Design review of an antibody Fv against a KTSC domain-containing protein

The starting design was an Fv set against a KTSC domain-containing protein from Thermomonosporaceae, its heavy-chain (VH) loops mainly facing a helix and its light-chain (VL) loops facing neighbouring strands. Every structure and binding effect described here was predicted by computation, and none was measured.

Target sequence: MVLTPISSSHLLAAGYDSTTRTLSVQFKGGEIYQYFEVPGSIYEEMVRAQPHPWSAVNRTLRAGYAYRRLS

Starting design: VH: QVQLVQSGAEVKKPGSSVKVSCKASGGTFSDYVISWVRQAPGQGLEWMGGIFPLLGRTNYAQKFQGRVTITADESTSTAYMELSSLRSEDTAVYYCARTSDFDDDDPPQQYSAFGIWGQGTTVTVSS VL: QSALTQPASVSASPGQSITISCTGTSSDIGGGFLVSWYQQHPGKAPKLLIFDDNKRPSGVSHRFSGSKSGNTASLTISGLQAEDEADYYCASAVGPNTWVFGTGTKVTVL

Residues are numbered sequentially along each chain, without an antibody numbering scheme. Binder residues carry VH or VL, and all others are the target's.

VH Asp31 formed a salt bridge with Arg59 on the helix, while VH Asp101 and VH Asp104 paired with Arg62. CDR-H2 lay over Ala63, Gly64 and Tyr65, and the long CDR-H3 reached His10, Phe27, Tyr33 and Tyr67. The light chain covered Phe36, Glu37 and the stretch from Ala66 to Arg69. Each design was made from, and compared with, the best one so far, called the baseline.

1. VH Gln110→Glu was combined with VL Gly31→Glu. The CDR-H3 glutamine had packed against Tyr67, and the CDR-L1 glycine had hydrogen-bonded to Arg68 through its backbone. Predicted binding was weaker. The model could not place the design with confidence, so no new contacts could be read. Nearby target arginines were evidently not enough to make this pair of acids useful.

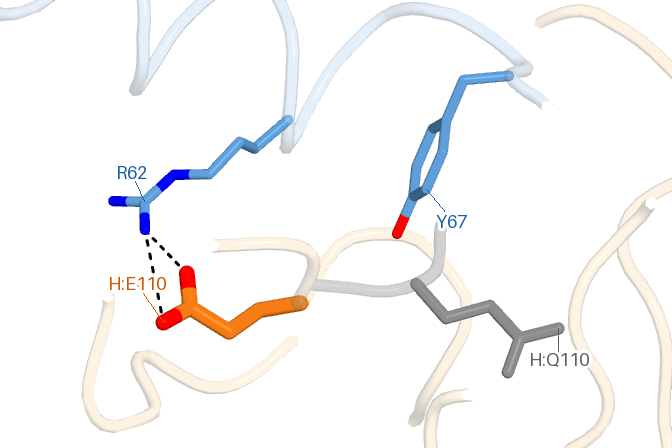
VH Gln110→Glu with Arg62 and Tyr67; in the close-ups, old side chains are gray, new ones orange and target residues blue. These views use one predicted model apiece and draw its polar contacts as dashes; only those that persist from model to model count as bonds in the text.

2. This design carried VH Tyr32→Asp in CDR-H1, with VL Pro96→Met and VL Asn97→Arg in CDR-L3. The tyrosine had only grazed Arg59, the proline had rested on Phe36, and the asparagine had hydrogen-bonded to Glu37. It came out behind in the prediction, without a reliable binding geometry. Losing the proline may have loosened CDR-L3, but the three effects could not be separated.

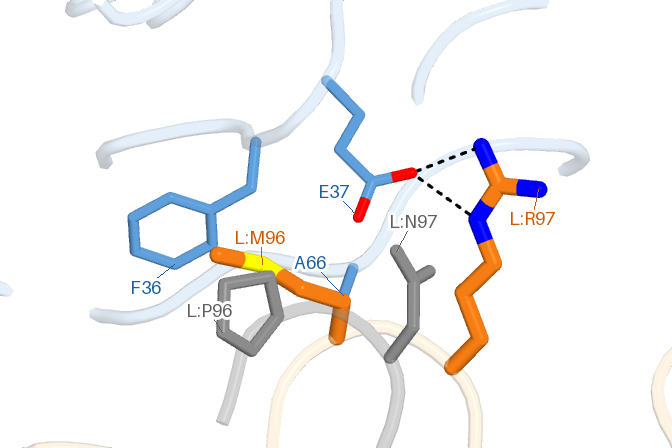
VL Pro96→Met and VL Asn97→Arg with Phe36, Glu37 and Ala66.

3. VH Tyr32→Asp was paired with VH Asp103→Gly in CDR-H3. The old residues had made only marginal contact, with Arg59 and Arg62 respectively. The design underperformed in silico, and its placement was again uncertain. Such faint contacts explained little. The tyrosine may have supported the binder's own loops, though it was never changed alone.

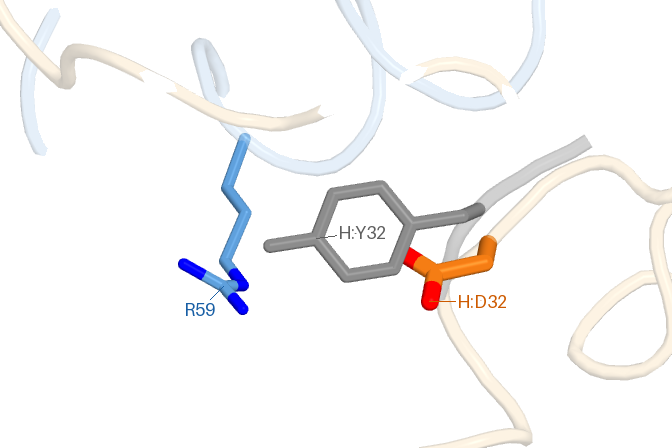
VH Tyr32→Asp beside Arg59.

4. VH Phe102→Pro changed a CDR-H3 residue with no consistent target contact, and VL Phe33→Tyr changed a CDR-L1 ring lying against Phe36, Tyr67 and Arg68. The modelled interface improved, making this the baseline. The proline packed on Arg59, Arg62 and Ala63, while the tyrosine kept all three of the old ring's partners. VH Tyr32 and VH Val33 also reached the helix, although VH Phe52 and VH Tyr111 left Ala63. Proline may have stiffened CDR-H3 in a shape suited to the helix, but neither mutation was tested separately.

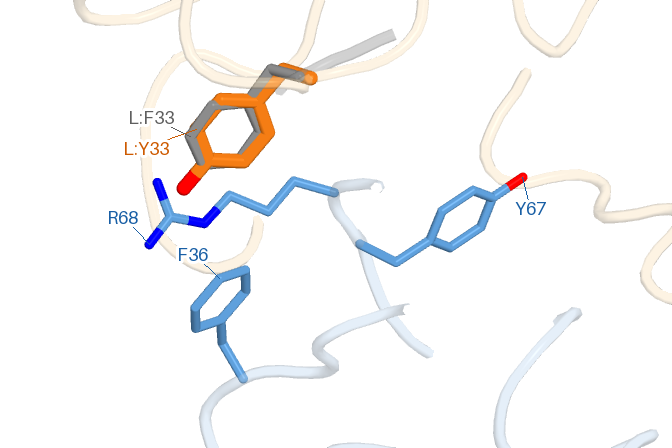
VL Phe33→Tyr among Phe36, Tyr67 and Arg68.

5. The mutations were VH Gln110→Tyr and VL Tyr33→Asp. The glutamine by now hydrogen-bonded to Tyr35, packed on Arg62 and Tyr67, and bonded to Tyr67 through its backbone. The tyrosine covered Phe36, Tyr67 and Arg68. The pair was expected to reduce affinity sharply, and no dependable complex emerged. Aspartate probably could not replace a ring on that largely aromatic patch, and tyrosine may have been too bulky for the glutamine's site.

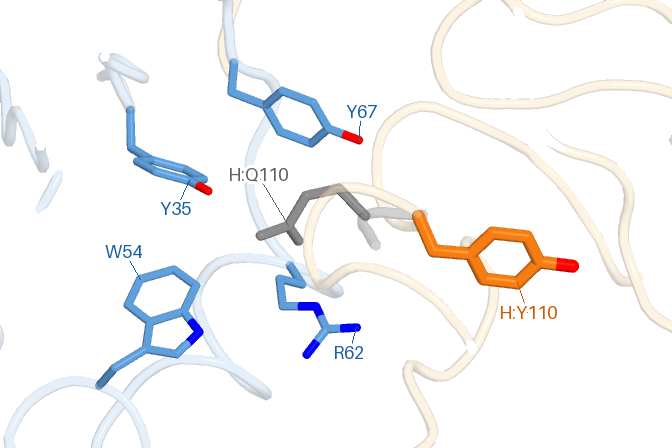
VH Gln110→Tyr, laid onto the earlier design's pose, with Tyr35, Trp54, Arg62 and Tyr67.

6. VL Gly95→Tyr put a large side chain at a CDR-L3 position that had made no lasting contact. Predicted binding was stronger, and the mutation was carried forward. The new ring packed against Phe36. Covering more of that aromatic residue apparently outweighed two lost contacts, the salt bridge from VH Asp101 to Arg59 and the backbone bond from VL Gly31 to Arg68.

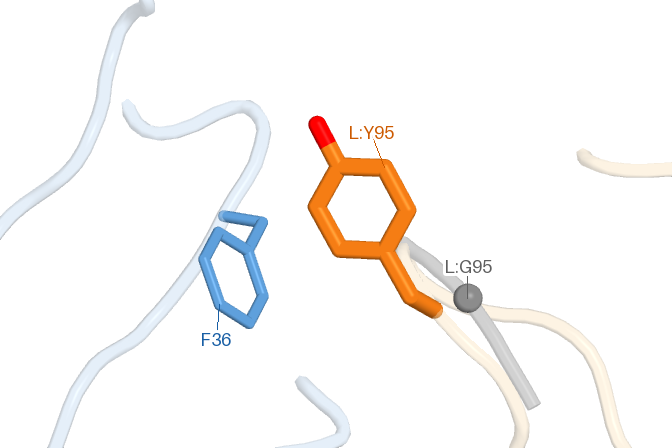
VL Gly95→Tyr next to Phe36.

7. VH Phe52→Tyr in CDR-H2 came with VH Pro108→Ser in CDR-H3. The phenylalanine had packed on Thr60, Gly64 and Tyr65, and the proline on Phe27 and Trp54. The modelled interface deteriorated. The tyrosine retained only Gly64 and the serine only Phe27. VH Asp101 regained Arg59 and the backbone of VH Pro107 bonded to Trp54, but CDR-H3 lost other contacts with Phe27, Arg62 and Tyr67. The added hydroxyls seemed to cost packing without finding partners.

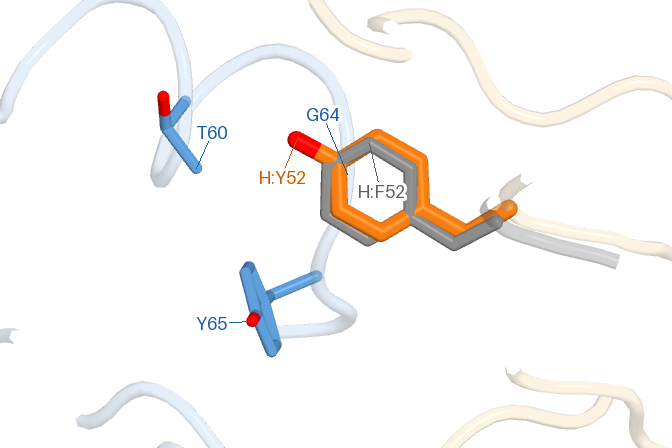
VH Phe52→Tyr with Thr60, Gly64 and Tyr65.

8. VH Phe52→Tyr and VH Pro108→Ser were repeated with VH Val33→Ala, at a CDR-H1 residue that had touched Gly64. This combination came out ahead in the prediction and became the baseline. The alanine packed on Ala63. The tyrosine lay across Thr60, Ala63 and Gly64 and hydrogen-bonded to Thr60, while the serine kept Phe27 and bonded to Glu31. VH Asp101 paired with both Arg59 and Arg62, although a few contacts elsewhere were lost. Only the alanine distinguished this design from design 7, so it made the difference in this setting, probably by leaving the neighbouring ring room to settle against the helix.

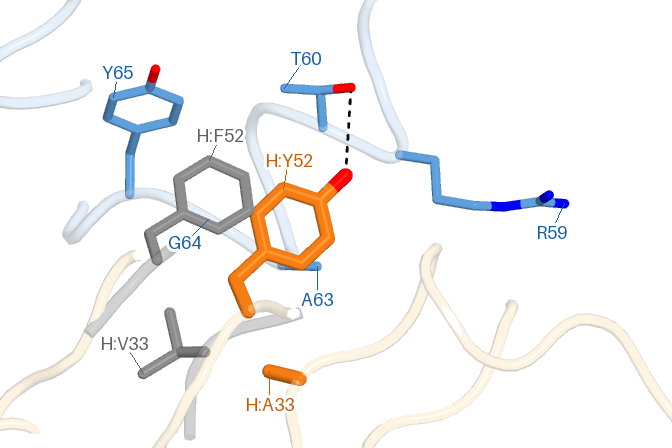
VH Phe52→Tyr and VH Val33→Ala with Arg59, Thr60, Ala63, Gly64 and Tyr65.

9. VH Ala113→Gly removed a methyl group from a CDR-H3 residue with no steady hold on the target. The design outperformed the baseline in silico and replaced it. The glycine made no steady contact either, and both VH Asp101 salt bridges disappeared, along with a backbone bond from VH Gln110 to Arg62. The contacts did not explain the gain, which may have come from a more relaxed loop conformation.

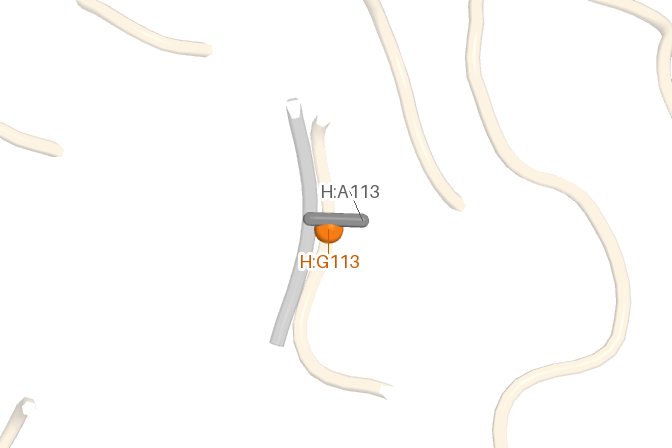
VH Ala113→Gly, with no target residue close enough to be drawn.

10. Two CDR-H2 residues changed, VH Tyr52→Phe and VH Leu54→Lys. The tyrosine had packed on Thr60, Ala63 and Gly64, whereas the leucine had just brushed Thr60. The pair was expected to enhance affinity and was kept. Phenylalanine preserved the same packing, and lysine hydrogen-bonded to Thr60. Farther away, VL Tyr95 gained packing and a hydrogen bond with Glu37, and VH Ser108 packed on Glu31. A polar partner plausibly suited the threonine better than leucine had, though the credit could not be divided.

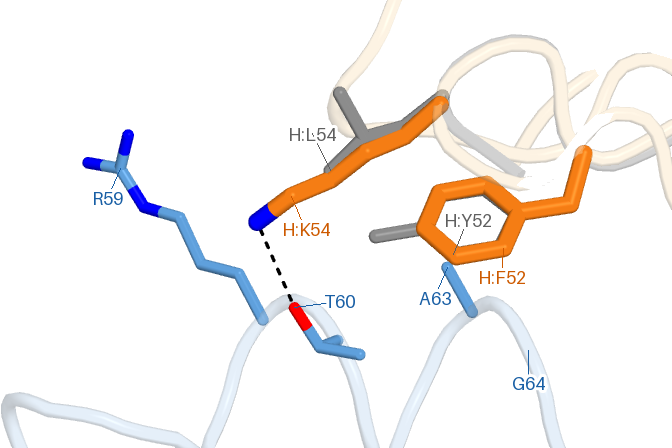
VH Tyr52→Phe and VH Leu54→Lys with Arg59, Thr60, Ala63 and Gly64.

11. VH Phe52→Met replaced the ring spanning Thr60, Ala63 and Gly64 with a flexible hydrophobic chain. The design fell behind in the prediction. Methionine kept Ala63 and Gly64 but missed Thr60, and packing elsewhere on Arg59, Glu31 and Ala66 was lost. A broad, flat ring probably covered these small helix residues better.

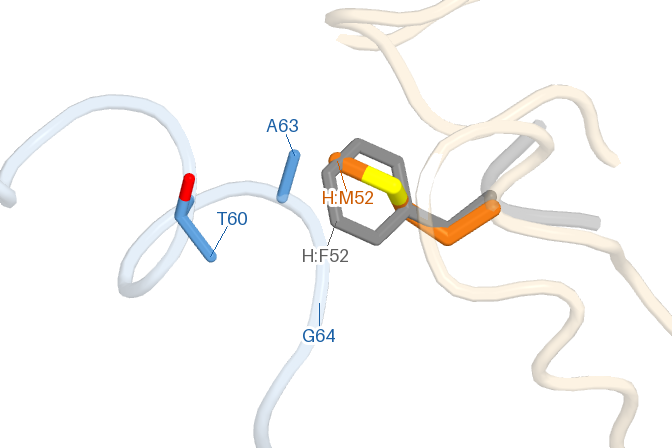
VH Phe52→Met over Thr60, Ala63 and Gly64.

12. VH Pro107→Glu was combined with VL Gly31→Asp. The proline had packed on His10 and bonded to Trp54 through its backbone, and the glycine had scarcely reached Arg68. Predicted binding was much weaker. Yet the glutamate hydrogen-bonded to Ser55 and made backbone bonds to Trp54 and Arg62, and the aspartate formed a salt bridge with Arg68. Against that, the His10 packing went and VH Asp31 lost Arg59 as contacts along the helix shifted. The new polar bonds may not have repaid the cost of desolvating two acids and changing the loops' backbone preferences.

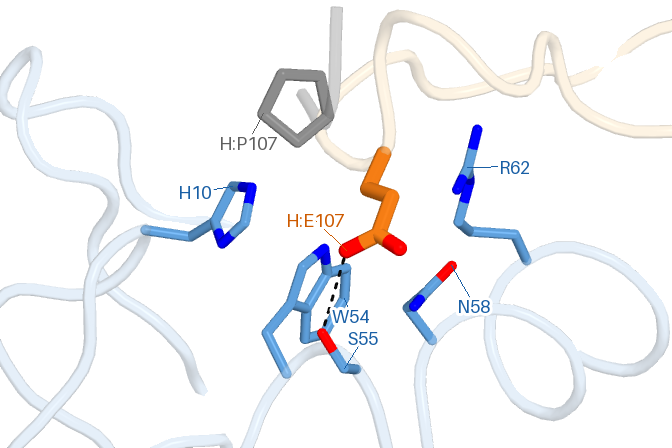
VH Pro107→Glu, with the old binder laid onto the new pose, near His10, Trp54, Ser55, Asn58 and Arg62.

13. VL Asp53→Phe changed the CDR-L2 residue that formed a salt bridge with Arg69. The modelled interface deteriorated markedly. The ring packed against Arg69 but offered it no countercharge, and VL Tyr95 lost its packing on Glu37. With framework residue VL Lys68 also close to Arg69, the aspartate had probably been offsetting two neighbouring positive charges.

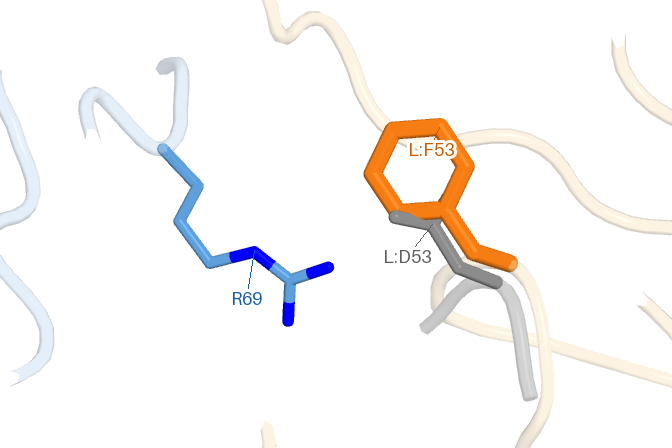
VL Asp53→Phe beside Arg69.

14. This design carried VL Leu34→Val in CDR-L1 and VL Tyr95→Gln. The leucine had packed on Arg69, and the tyrosine had covered Phe36 and Glu37 while hydrogen-bonding to the latter. It underperformed in silico by a wide margin. The valine touched Tyr67 instead of Arg69, and the glutamine kept only Phe36. The heavy chain also shifted, and VH Asp31 released Arg59. The smaller side chains probably covered too little of the target, though their shares of the loss were unknown.

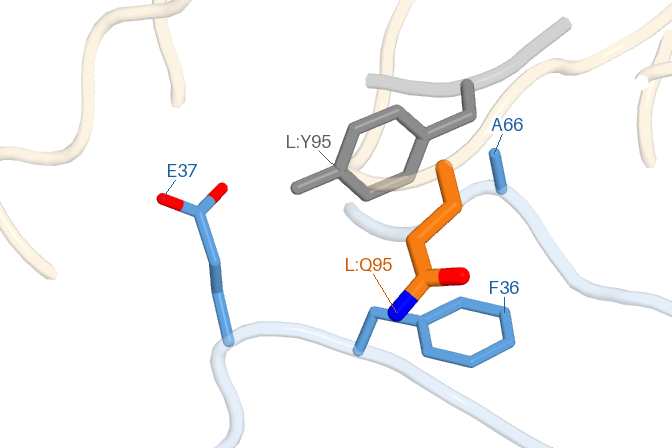
VL Tyr95→Gln with Phe36, Glu37 and Ala66.

15. VH Phe52→Tyr, VH Tyr111→Thr and VL Leu34→Pro were made together. The old residues had packed, respectively, on the Thr60, Ala63 and Gly64 patch, on Arg62 and on Arg69. The combination was expected to reduce affinity greatly. The new tyrosine traded Ala63 for Tyr65, the threonine packed on Arg62 and bonded to its backbone, and the proline touched Tyr67 in place of Arg69. VH Asp31 lost Arg59, and VH Ser108 lost its bond to Glu31. Tyrosine at VH 52 had been accommodated in design 8, so the other two mutations were likelier causes, but none was isolated.

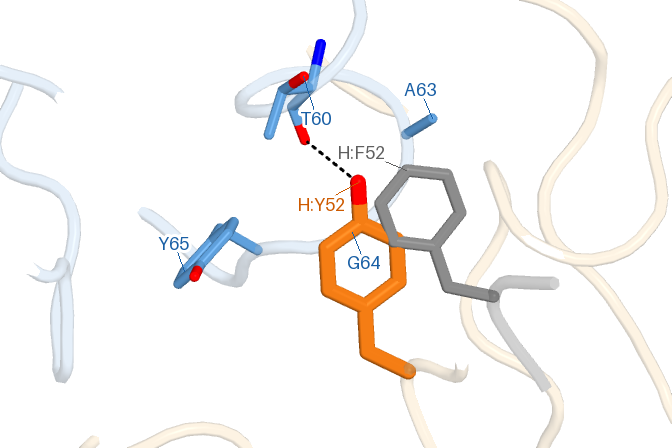
VH Phe52→Tyr with Thr60, Ala63, Gly64 and Tyr65.

Design 10 was the best overall, with a confidently modelled interface and much stronger predicted binding than the start. It carried Val33→Ala, Leu54→Lys, Phe102→Pro, Pro108→Ser and Ala113→Gly in VH, and Phe33→Tyr and Gly95→Tyr in VL.

Final design: VH: QVQLVQSGAEVKKPGSSVKVSCKASGGTFSDYAISWVRQAPGQGLEWMGGIFPKLGRTNYAQKFQGRVTITADESTSTAYMELSSLRSEDTAVYYCARTSDPDDDDPSQQYSGFGIWGQGTTVTVSS VL: QSALTQPASVSASPGQSITISCTGTSSDIGGGYLVSWYQQHPGKAPKLLIFDDNKRPSGVSHRFSGSKSGNTASLTISGLQAEDEADYYCASAVYPNTWVFGTGTKVTVL

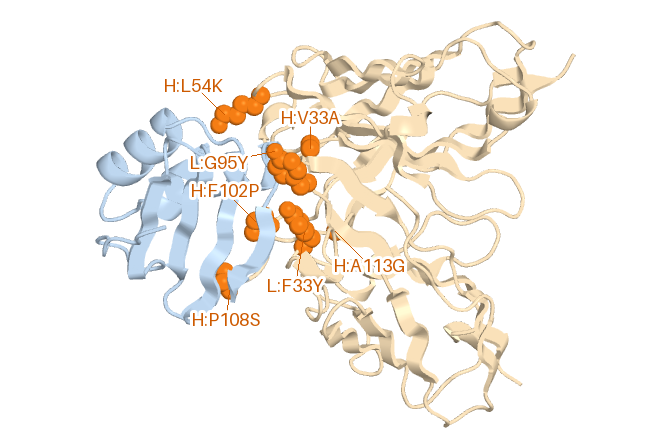
The whole final complex, with the target pale blue, the binder pale orange and side chains that differ from the start as orange spheres.

On the target's helix, the predictions favored an aromatic ring at VH 52 over Thr60, Ala63 and Gly64, with a small residue at VH 33 beside it. The best model also had VH Lys54 bonding to Thr60 and VH Asp31 pairing with Arg59. In CDR-H3 it used VH Pro107 against His10, VH Ser108 at Glu31, VH Gln110 at Tyr35 and Tyr67, and VH Tyr111 on Arg62, though none of these was varied alone. Glycine was preferred to alanine at VH 113.

On the strands, the predictions favored aromatic residues at VL 33 and VL 95 around Phe36, with VL Leu34 packing on Arg69 and an acid at VL 53 balancing its charge. Tyrosine at VL 95 and aspartate at VL 53 had direct support from single mutations. The changes to avoid were removing that acid, giving up the ring at VH 52 and, on evidence from combined mutations only, shrinking the light chain's packing residues. Adding acids simply because arginines were nearby was not favored either, since every design that introduced one came out behind in the prediction.